Side-chain changes in a minibinder directed at an actinomycete ATP-binding protein

The surface covered by the binder, on an ATP-binding protein from Actinomycetes, was formed by three helical segments of the target and two adjoining loops.

Target sequence: MRASAAYDGSESIGEARAVASDFLARVHAESGAAVGPDLGLVLPLVVSELVTNVRKYAPGPYMLELELVHDGLEVSVWDSDPALPAVREHDPTRIGGHGLEIVTAVATSLRMRRESVGKRLTATLPLR

Starting binder, 77 residues: MKEKAKNFLDFQRNYFPEDVKGTKPGSKEYKRNVEDLKIRLEDLKLFLEAFDIEDEEILKEFAELIEELEEYEKAAQ

This is the structural model for those sequences.
């Protein structure tokens, strides 16, 4: 199960939160009791933080992706920054240091990966 | 968690006011920036409550940023 949305960078954070809420409603309908009670509280906070981070550090178009996976719910933002971040291409301490305080408090993992265009931040949240 | 709450607060305080002040009051962009700051402060409130953070300095700085948000909201009208 997956949802995605693309943004030009001018939208409110609320639009991304709405996509996440709709996705979680779908997960609840199909998963029932397998989903823990806190995910409804935590998911909007995580989405807001990831979107805020991408808007600060990579202004321009970005995508939000949500995917139900074996070990949780993956929340990804993918920016379109054409600049190659050679000096910053992998630094786990920097991922957790700036504007990702909620994500690092609640996610089971957070990873960043350079793509052919831009970069992708992925947080994994526990379902239960 | 106290340090995470402080860093969260500092990020919002350093980031959103610059966006708000960098846009024309009453514009679409101004209103979006103000609404986004409001959303993030609501998130911070939930974070403080969820982790039972009662640090006096953090709560004071949070209240100051709420007052700043209120001024931005008035200017958007």
């Amino acid at each position: 199960m997956r949802a995605s949305a693309a943004y030009d960078g001018s939208e409110s954070i609320g639009e991304a939160r709405a996509v996440a809420s709709d996705f979680l409603a779908r997960v609840h309908a199909e998963s029932g009791a397998a989903v823990g009670p806190d995910l409804g509280l935590v998911l909007p906070l995580v989405v807001s933080e990831l979107v805020t981070n991408v808007r600060k550090y990579a202004p321009g178009p970005y995508m939000l992706e949500l995917e139900l996976v074996h070990d949780g719910l993956e929340v990804s933002v993918w920016d379109s920054d054409p600049a190659l971040p050679a000096v910053r291409e992998h630094d786990p301490t920097r991922i957790g240091g700036h504007g990702l305080e909620i994500v690092t408090a609640v996610a089971t993992s957070l990873r960043m990966r350079r793509e052919s265009v831009g970069k992708r931040l992925t947080a994994t949240l526990p379902l239960r | 968690m106290k340090e995470k709450a402080k860093n969260f607060l500092d990020f919002q305080r350093n980031y959103f006011p610059e966006d708000v002040k960098g846009t024309k009051p009453g514009s679409k962009e101004y209103k979006r920036n103000v609404e986004d700051l409001k959303i993030r402060l609501e998130d911070l409130k939930l974070f403080l409550e969820a982790f039972d953070i009662e640090d006096e300095e953090i709560l004071k700085e949070f209240a100051e940023l709420i007052e700043e948000l209120e001024e931005y909201e008035k200017a958007a009208q």

The binder's first helix lay against the target's Thr52, Lys56 and the stretch from His98 to Ala105. Its second helix ran from the target's Gly9–Ser12 loop, past Ile13 and Arg17, to Leu45 and Ile102. All structures and outcomes here were computed, with no measured affinities behind them. Each trial was made from, and compared with, the best design so far, termed the baseline.

1. The mutant K4R/F8Y/A50L was classed as enhancing predicted affinity and became the baseline. In the first helix, Arg4 kept the lysine's hydrogen bond to the target's Thr104 and added a salt bridge and backbone hydrogen bond to Glu101, a chemistry well suited to guanidinium. Tyr8 extended the phenylalanine's packing to the target's Glu49, while Leu50, in the second helix, grazed its Leu41 and Val42. No single change could be credited.

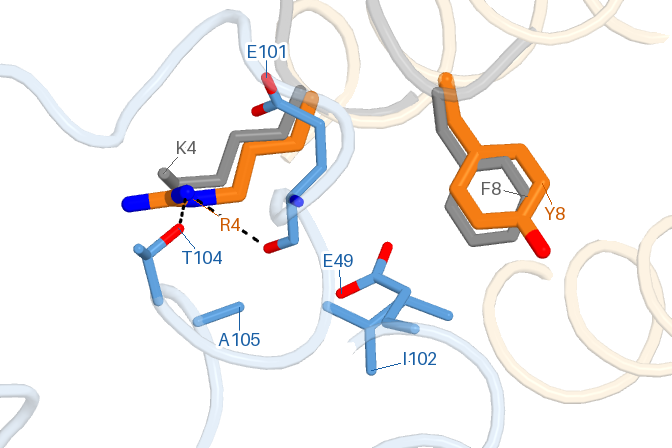
K4R/F8Y beside target Glu49, Glu101, Ile102 and Thr104, with old side chains gray, new ones orange and target residues blue. In every panel, a dashed line is a polar contact in that particular model; the description keeps to bonds found in a majority of the models.

2. For D36E/D43Q/F47G, predicted binding deteriorated sharply from the baseline, and no reliable complex emerged. In the second helix, Asp36 and Asp43 had formed salt bridges with the target's Arg55 and Arg17, respectively, and Phe47 had rested on its Ile102 and Ala105. Lengthening one acid, neutralizing the other and removing the ring may each have contributed.

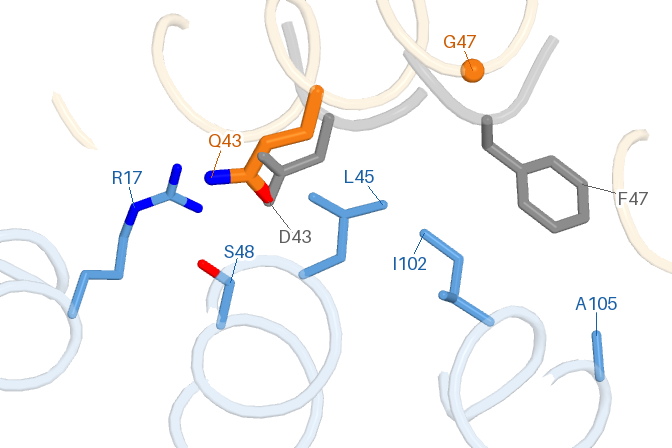
D43Q/F47G, superimposed on the earlier pose, with target Arg17, Leu45, Ser48, Ile102 and Ala105.

3. With F11R/Y15L/R40L, the binder was predicted to hold the target about as firmly, and the baseline stood. Of the phenylalanine's partners on the target, Arg11 kept Gly99 but lost Tyr57 and His98. Leu15 still met the target's Lys56, and Leu40 exchanged a salt bridge with its Glu49 for packing against Thr52. The lost contacts were apparently dispensable or compensated.

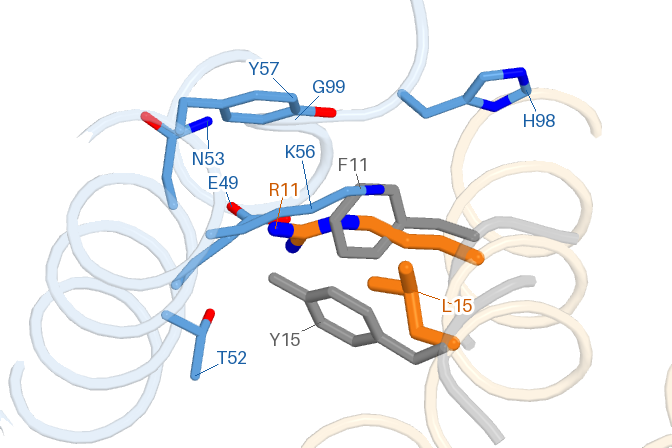
F11R/Y15L with target Thr52, Lys56, Tyr57, His98 and Gly99.

4. E3R/F11K strengthened predicted binding and was carried forward. Lys11 replaced aromatic packing with hydrogen bonds to the backbone of the target's His98 and Gly99, plausibly because an amine suits exposed carbonyls. The binder's Asn7 gained a hydrogen bond to the target's Glu101, while Arg40 lost its bridge to Glu49. Position 3 made no lasting contact before or after, although its charge reversal may have mattered.

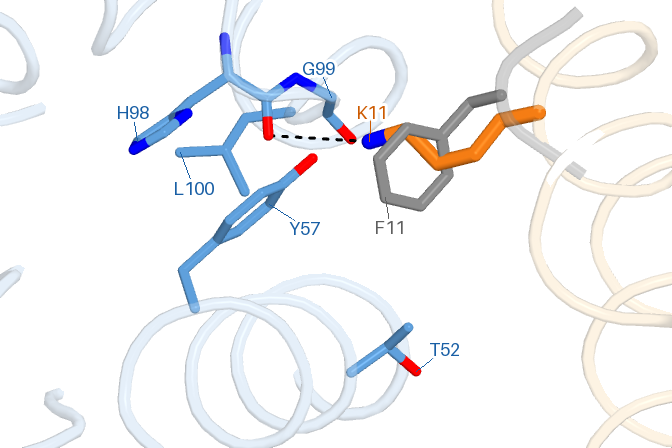
F11K with target Tyr57, His98, Gly99 and Leu100.

5. The mutant Q12K was classed as reducing predicted affinity and was set aside. The binder's Gln12 had made no persistent contact, and lysine only brushed the target's Glu49 and Gly99. The salt bridge from the binder's Arg4 to Glu101 disappeared, suggesting that a second lysine beside Lys11 disturbed the seating of the first helix.

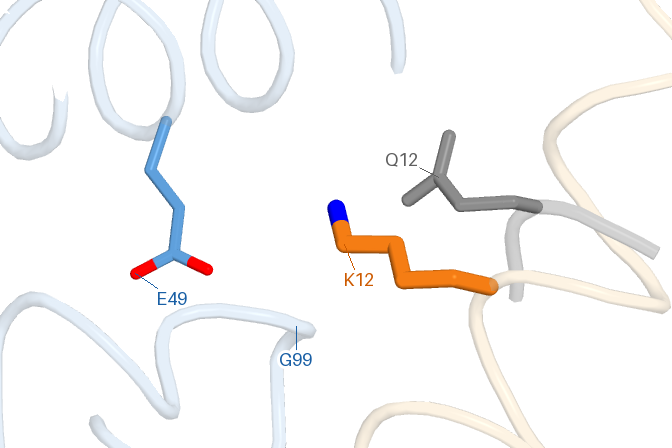
Q12K with target Glu49 and Gly99.

6. For Q12K/E29N, predicted binding fell far below the baseline. Neither position engaged the target before or after. The binder's Arg40 regained its salt bridge with the target's Glu49, but Arg4 lost its bridge and Asn7 its hydrogen bond to Glu101, consistent with a less well seated first helix.

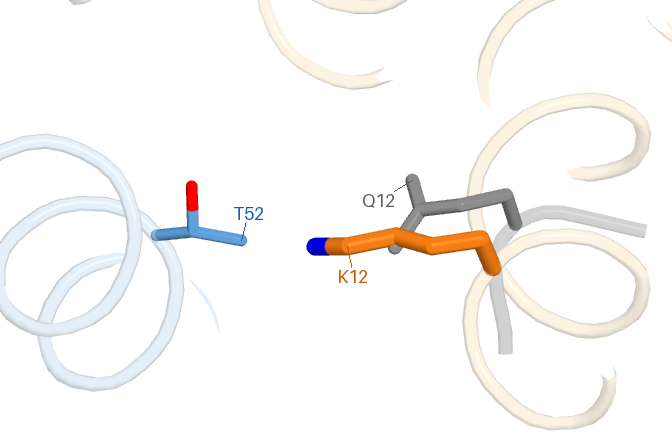
Q12K with target Thr52.

7. With Q12K/A75S, the binder was predicted to hold the target much less firmly. Neither Lys12 nor Ser75, in the third helix, made lasting contact, yet the binder's Asn7 and Tyr8 lost interactions with the target's Glu101. Every variant containing Lys12 had thus lost some contact there, though the contacts did not explain the size of this decline.

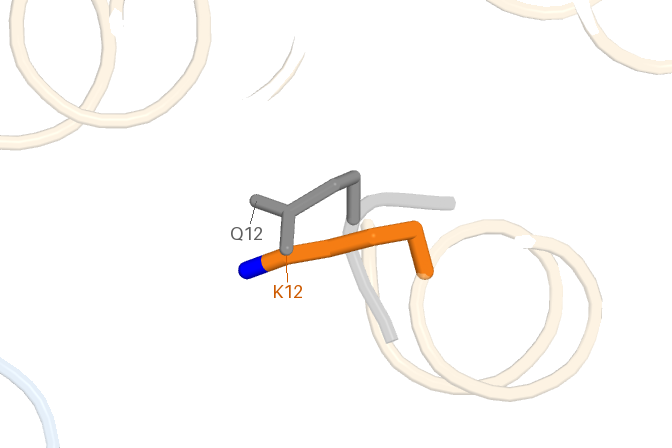
Q12K, with no target residue near enough to be drawn.

8. P17A greatly strengthened predicted binding and gave the new baseline. Neither residue at this first-helix position engaged the target. Nearby, however, the binder's Glu18 and Asp19 both gained salt bridges with the target's Lys56, and Tyr15 gained packing against Thr52. Proline lacks a backbone amide hydrogen and restricts helical geometry, so its removal probably let this segment settle against the target.

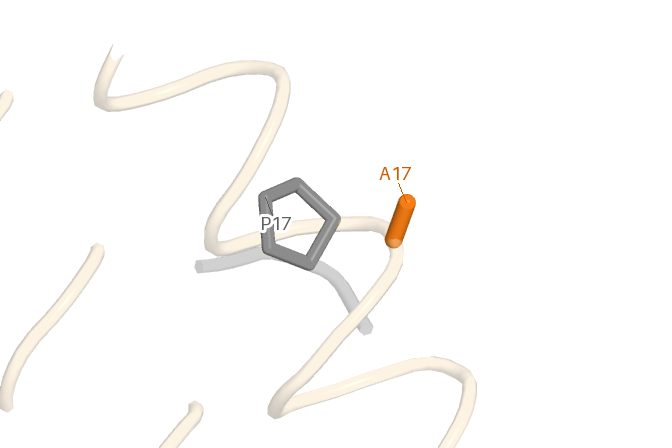
P17A, with no target residue within drawing range.

9. The mutant R4K/K11F/A17P was classed as strongly reducing predicted affinity and was discarded. Lys4 still bonded to the target's Thr104 but lost both links to Glu101. Phe11 packed broadly, from the target's Thr52 to Gly99, at the expense of the lysine's backbone hydrogen bond, and Pro17 made no contact. Wider aromatic packing evidently did not offset the combined reversions.

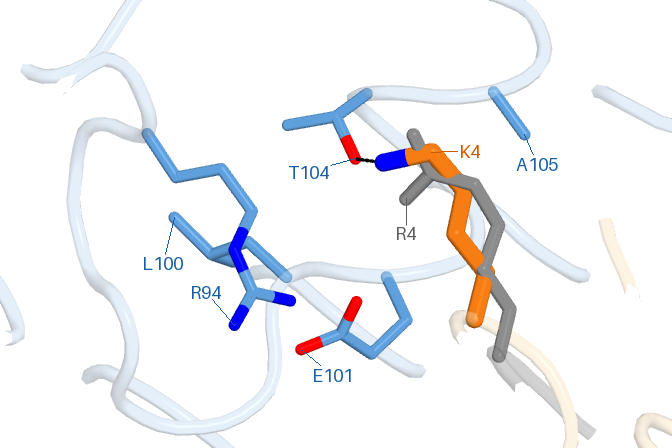
R4K with target Glu101, Thr104 and Ala105.

10. For E18Q/L50F/F51Y, predicted binding deteriorated markedly from the baseline. Neutral Gln18 lost the salt bridge to the target's Lys56, and the binder's Asp19 and Tyr15 also left that residue. Phe50 packed more widely than leucine, on the target's Asp38, Leu41 and Val42, while Tyr51 remained on its Val106. Release of Lys56 was a plausible cause, though not an isolated one.

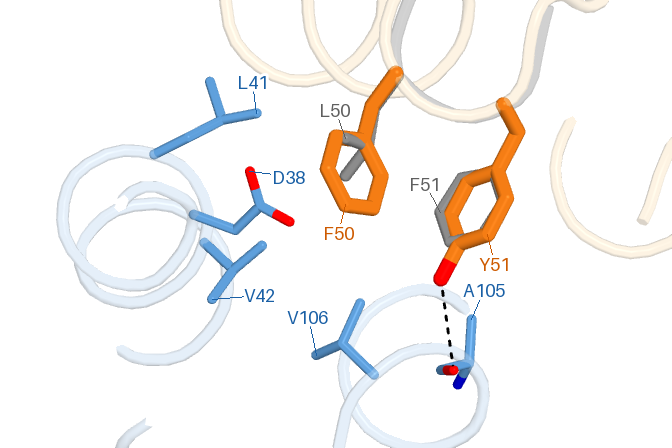
L50F/F51Y with target Asp38, Leu41, Val42 and Val106.

11. With R32F, the binder was predicted to hold the target far less firmly. In the second helix, Arg32 had hydrogen-bonded to the backbone of the target's Gly9 and Ser10, despite lying near the like-charged Arg55. Phenylalanine kept the packing on the target's Glu11, Ser12 and Arg55 but could not donate those bonds. They appeared to be worth more than relief from charge repulsion.

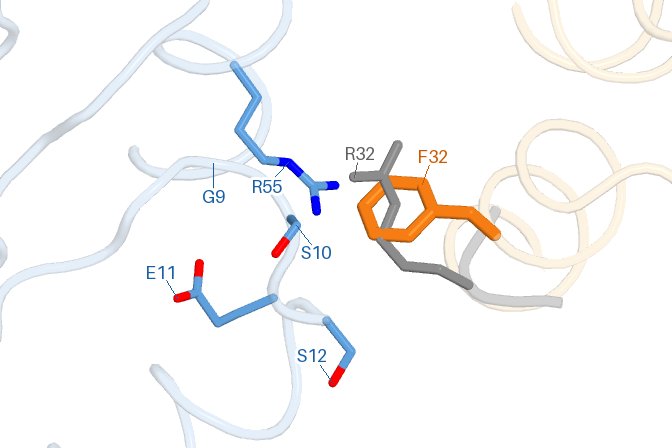
R32F with target Gly9, Ser10, Glu11, Ser12 and Arg55.

12. D36H/R40Y/F47V greatly weakened predicted binding. His36 kept the backbone bond to the target's Ile13 but lost the aspartate's hydrogen bond to Ser12 and salt bridge to Arg55. The smaller Val47 reached the target's Ile102 but no longer Ala105. Tyr40 added packing on the target's Ile13 and a hydrogen bond to Thr52, apparently too little to compensate.

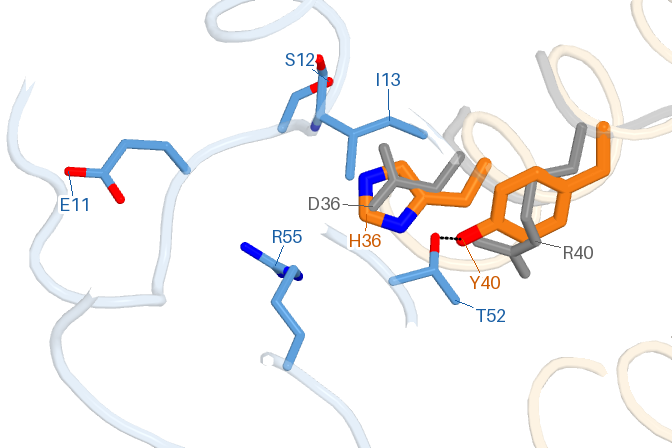
D36H/R40Y with target Ser12, Ile13, Thr52 and Arg55.

13. The mutant R32K/F47L/L50R was classed as sharply reducing predicted affinity, and its placement was too uncertain to assign contacts. Lysine offered fewer donors to the target's Gly9–Ser10 backbone, leucine offered less surface to its Ile102 and Ala105, and arginine brought charge to a position beside its Val42. Any of these could have been responsible.

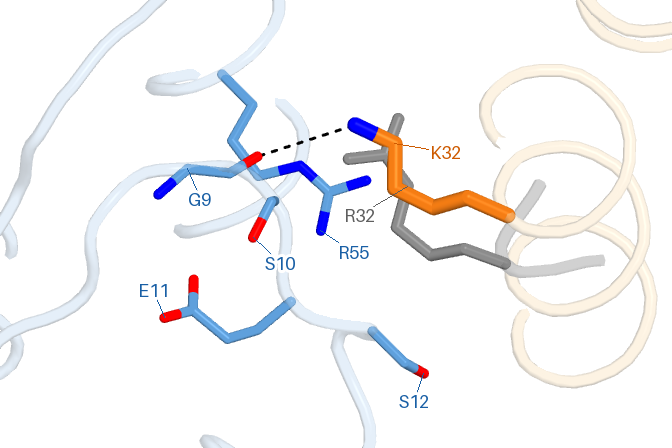
R32K with target Gly9, Ser10, Glu11, Ser12 and Arg55.

14. For M1Y/F47Y/L50V, predicted binding dropped well below the baseline, without a dependable docking arrangement. The binder's Met1 and Phe47 had both rested on the target's Ala105, and Leu50 had skimmed its Val42. Added hydroxyl groups may have suited this nonpolar patch poorly, and valine favors helices less than leucine does.

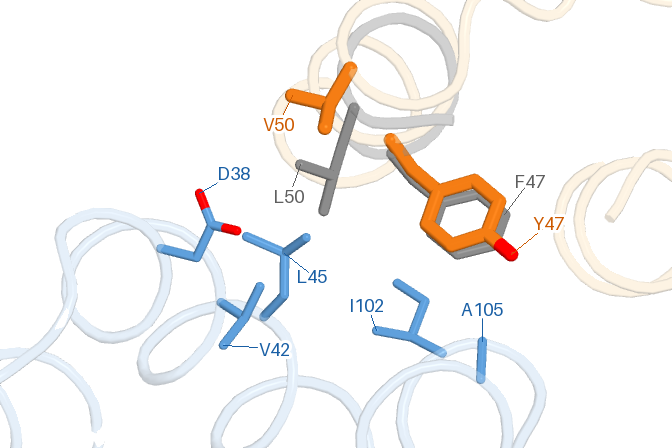
F47Y/L50V, overlaid on the earlier pose, with target Val42, Leu45, Ile102 and Ala105.

15. With L50A, the binder was predicted to hold the target much less firmly. Leucine had only grazed the target's Val42, and alanine still packed on its Leu41, so local contacts did not explain the result. Farther away, the binder's Arg4, Tyr8 and Asp19 lost interactions with the target's Thr104, Glu101 and Lys56, respectively. Leucine may have helped to keep the binder's helices in position.

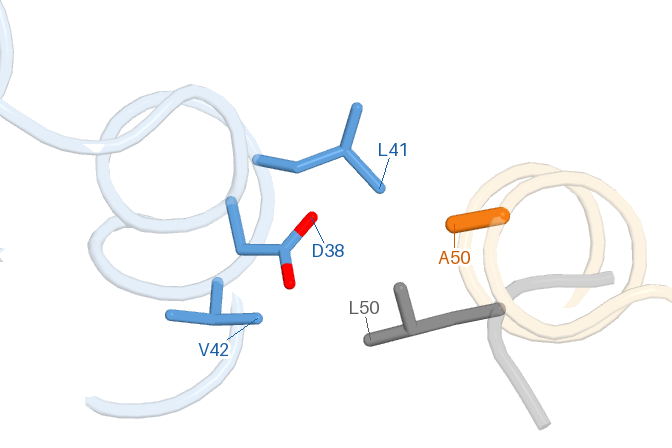
L50A with target Asp38, Leu41 and Val42.

16. R4Y/D19S severely weakened predicted binding and left no well-defined complex. The binder's Arg4 had paired with the target's Glu101, and its Asp19 with the target's Lys56. Neutral replacements could form neither salt bridge, which probably loosened both ends of the first helix.

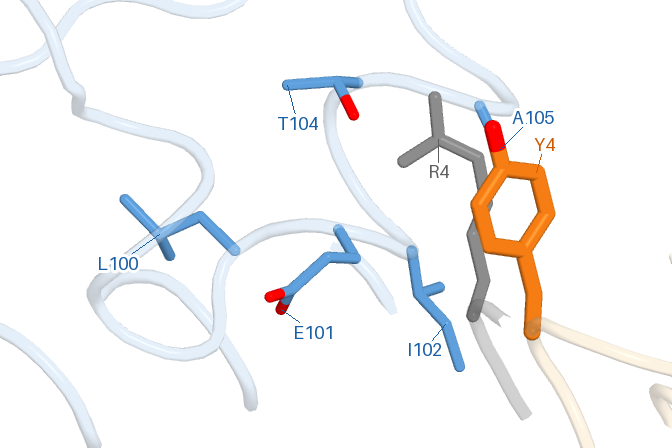
R4Y with target Glu101, Thr104 and Ala105.

17. The mutant R32Y/R40Q was classed as strongly reducing predicted affinity. Tyr32 lost the backbone bonds to the target's Gly9 and Ser10 and packed only on Ser12, whereas Gln40 preserved the contact with Thr52. As with R32F, the binder's Tyr15 left the target's Thr52 and Lys56, which pointed to position 32 as the likelier cause.

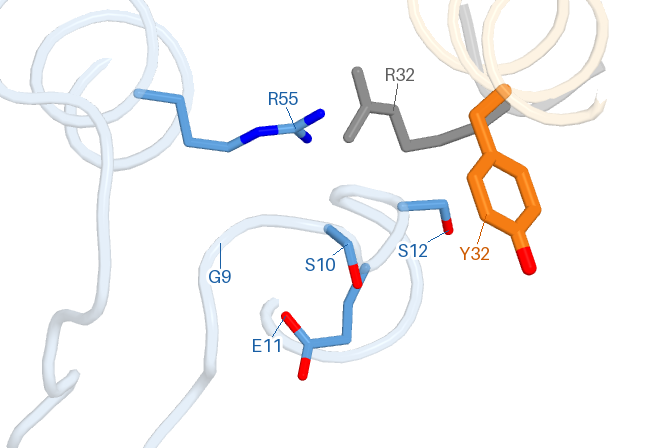
R32Y with target Gly9, Ser10, Glu11, Ser12 and Arg55.

18. For R4Y/D36Y, predicted binding deteriorated steeply from the baseline, and the binder could not be placed with confidence. The changes removed the charged partners of the target's Glu101 and Arg55. A bulky ring was also unlikely to fit where the short Asp36 had bonded to the target's Ser12 and Ile13.

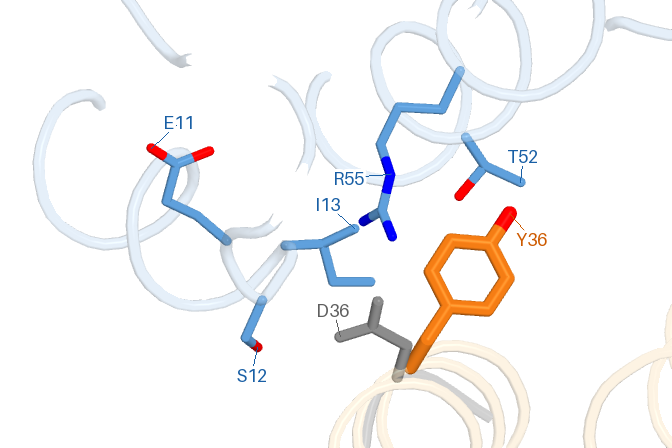
D36Y, superimposed on the earlier pose, with target Ser12, Ile13 and Arg55.

19. With Y8H/R32K/F51Y, the binder was predicted to hold the target far less firmly. His8 retained the target's Ile102 but lost Glu49 and Glu101, and Tyr51 stayed on its Val106. Lys32 remained near the target's Arg55 without arginine's backbone hydrogen bonds, suggesting that positive charge alone was insufficient there.

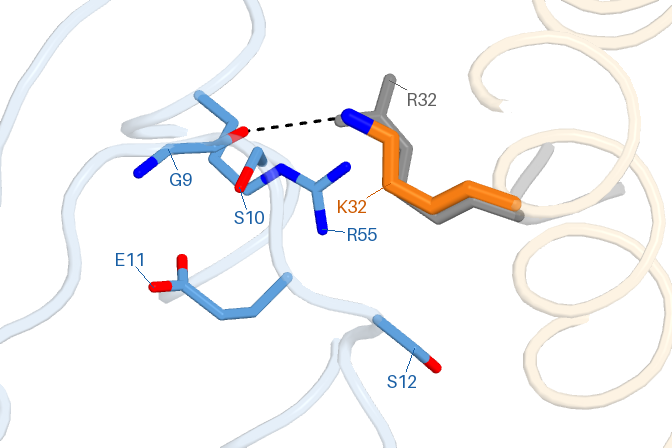
R32K with target Gly9, Ser10, Glu11, Ser12 and Arg55.

The best design overall was that of trial 8, carrying E3R/K4R/F8Y/F11K/P17A/A50L. Its interface was modelled with confidence, and its predicted binding was far better than that of the starting design.

Final binder: MKRRAKNYLDKQRNYFAEDVKGTKPGSKEYKRNVEDLKIRLEDLKLFLELFDIEDEEILKEFAELIEELEEYEKAAQ

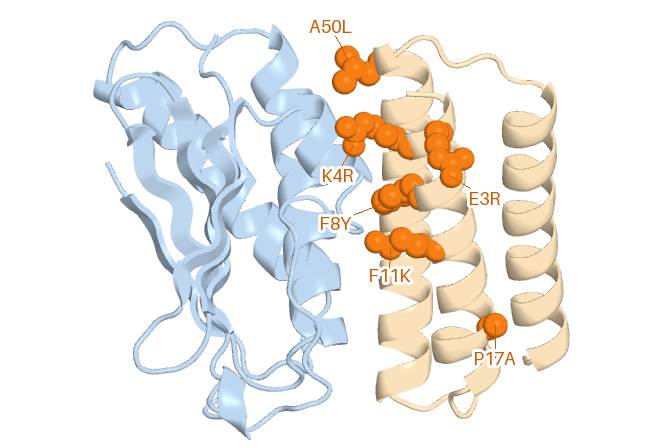
The final complex, with the target pale blue, the binder pale orange and side chains differing from the start as orange spheres.

Along the first helix, the predictions favored Arg4 against the target's Glu101 and Thr104, Tyr8 across its Glu49, Glu101 and Ile102, and Lys11 at its Gly99 backbone. Alanine at binder position 17 was preferred to proline, apparently allowing Tyr15, Glu18 and Asp19 to gather around the target's Lys56.

Along the second helix, they favored Arg32 as a donor to the target's Gly9–Ser10 backbone, short acids at 36 and 43 opposite its Arg55 and Arg17, Phe47 on its Ile102 and Ala105, and leucine at 50. The evidence was most direct for binder positions 17, 32 and 50, which were changed singly; the other preferences rested on combined changes and contacts. The predictions argued against Lys12, Pro17, an aromatic residue at 32 and Ala50, and against giving up the binder's polar anchors for additional packing.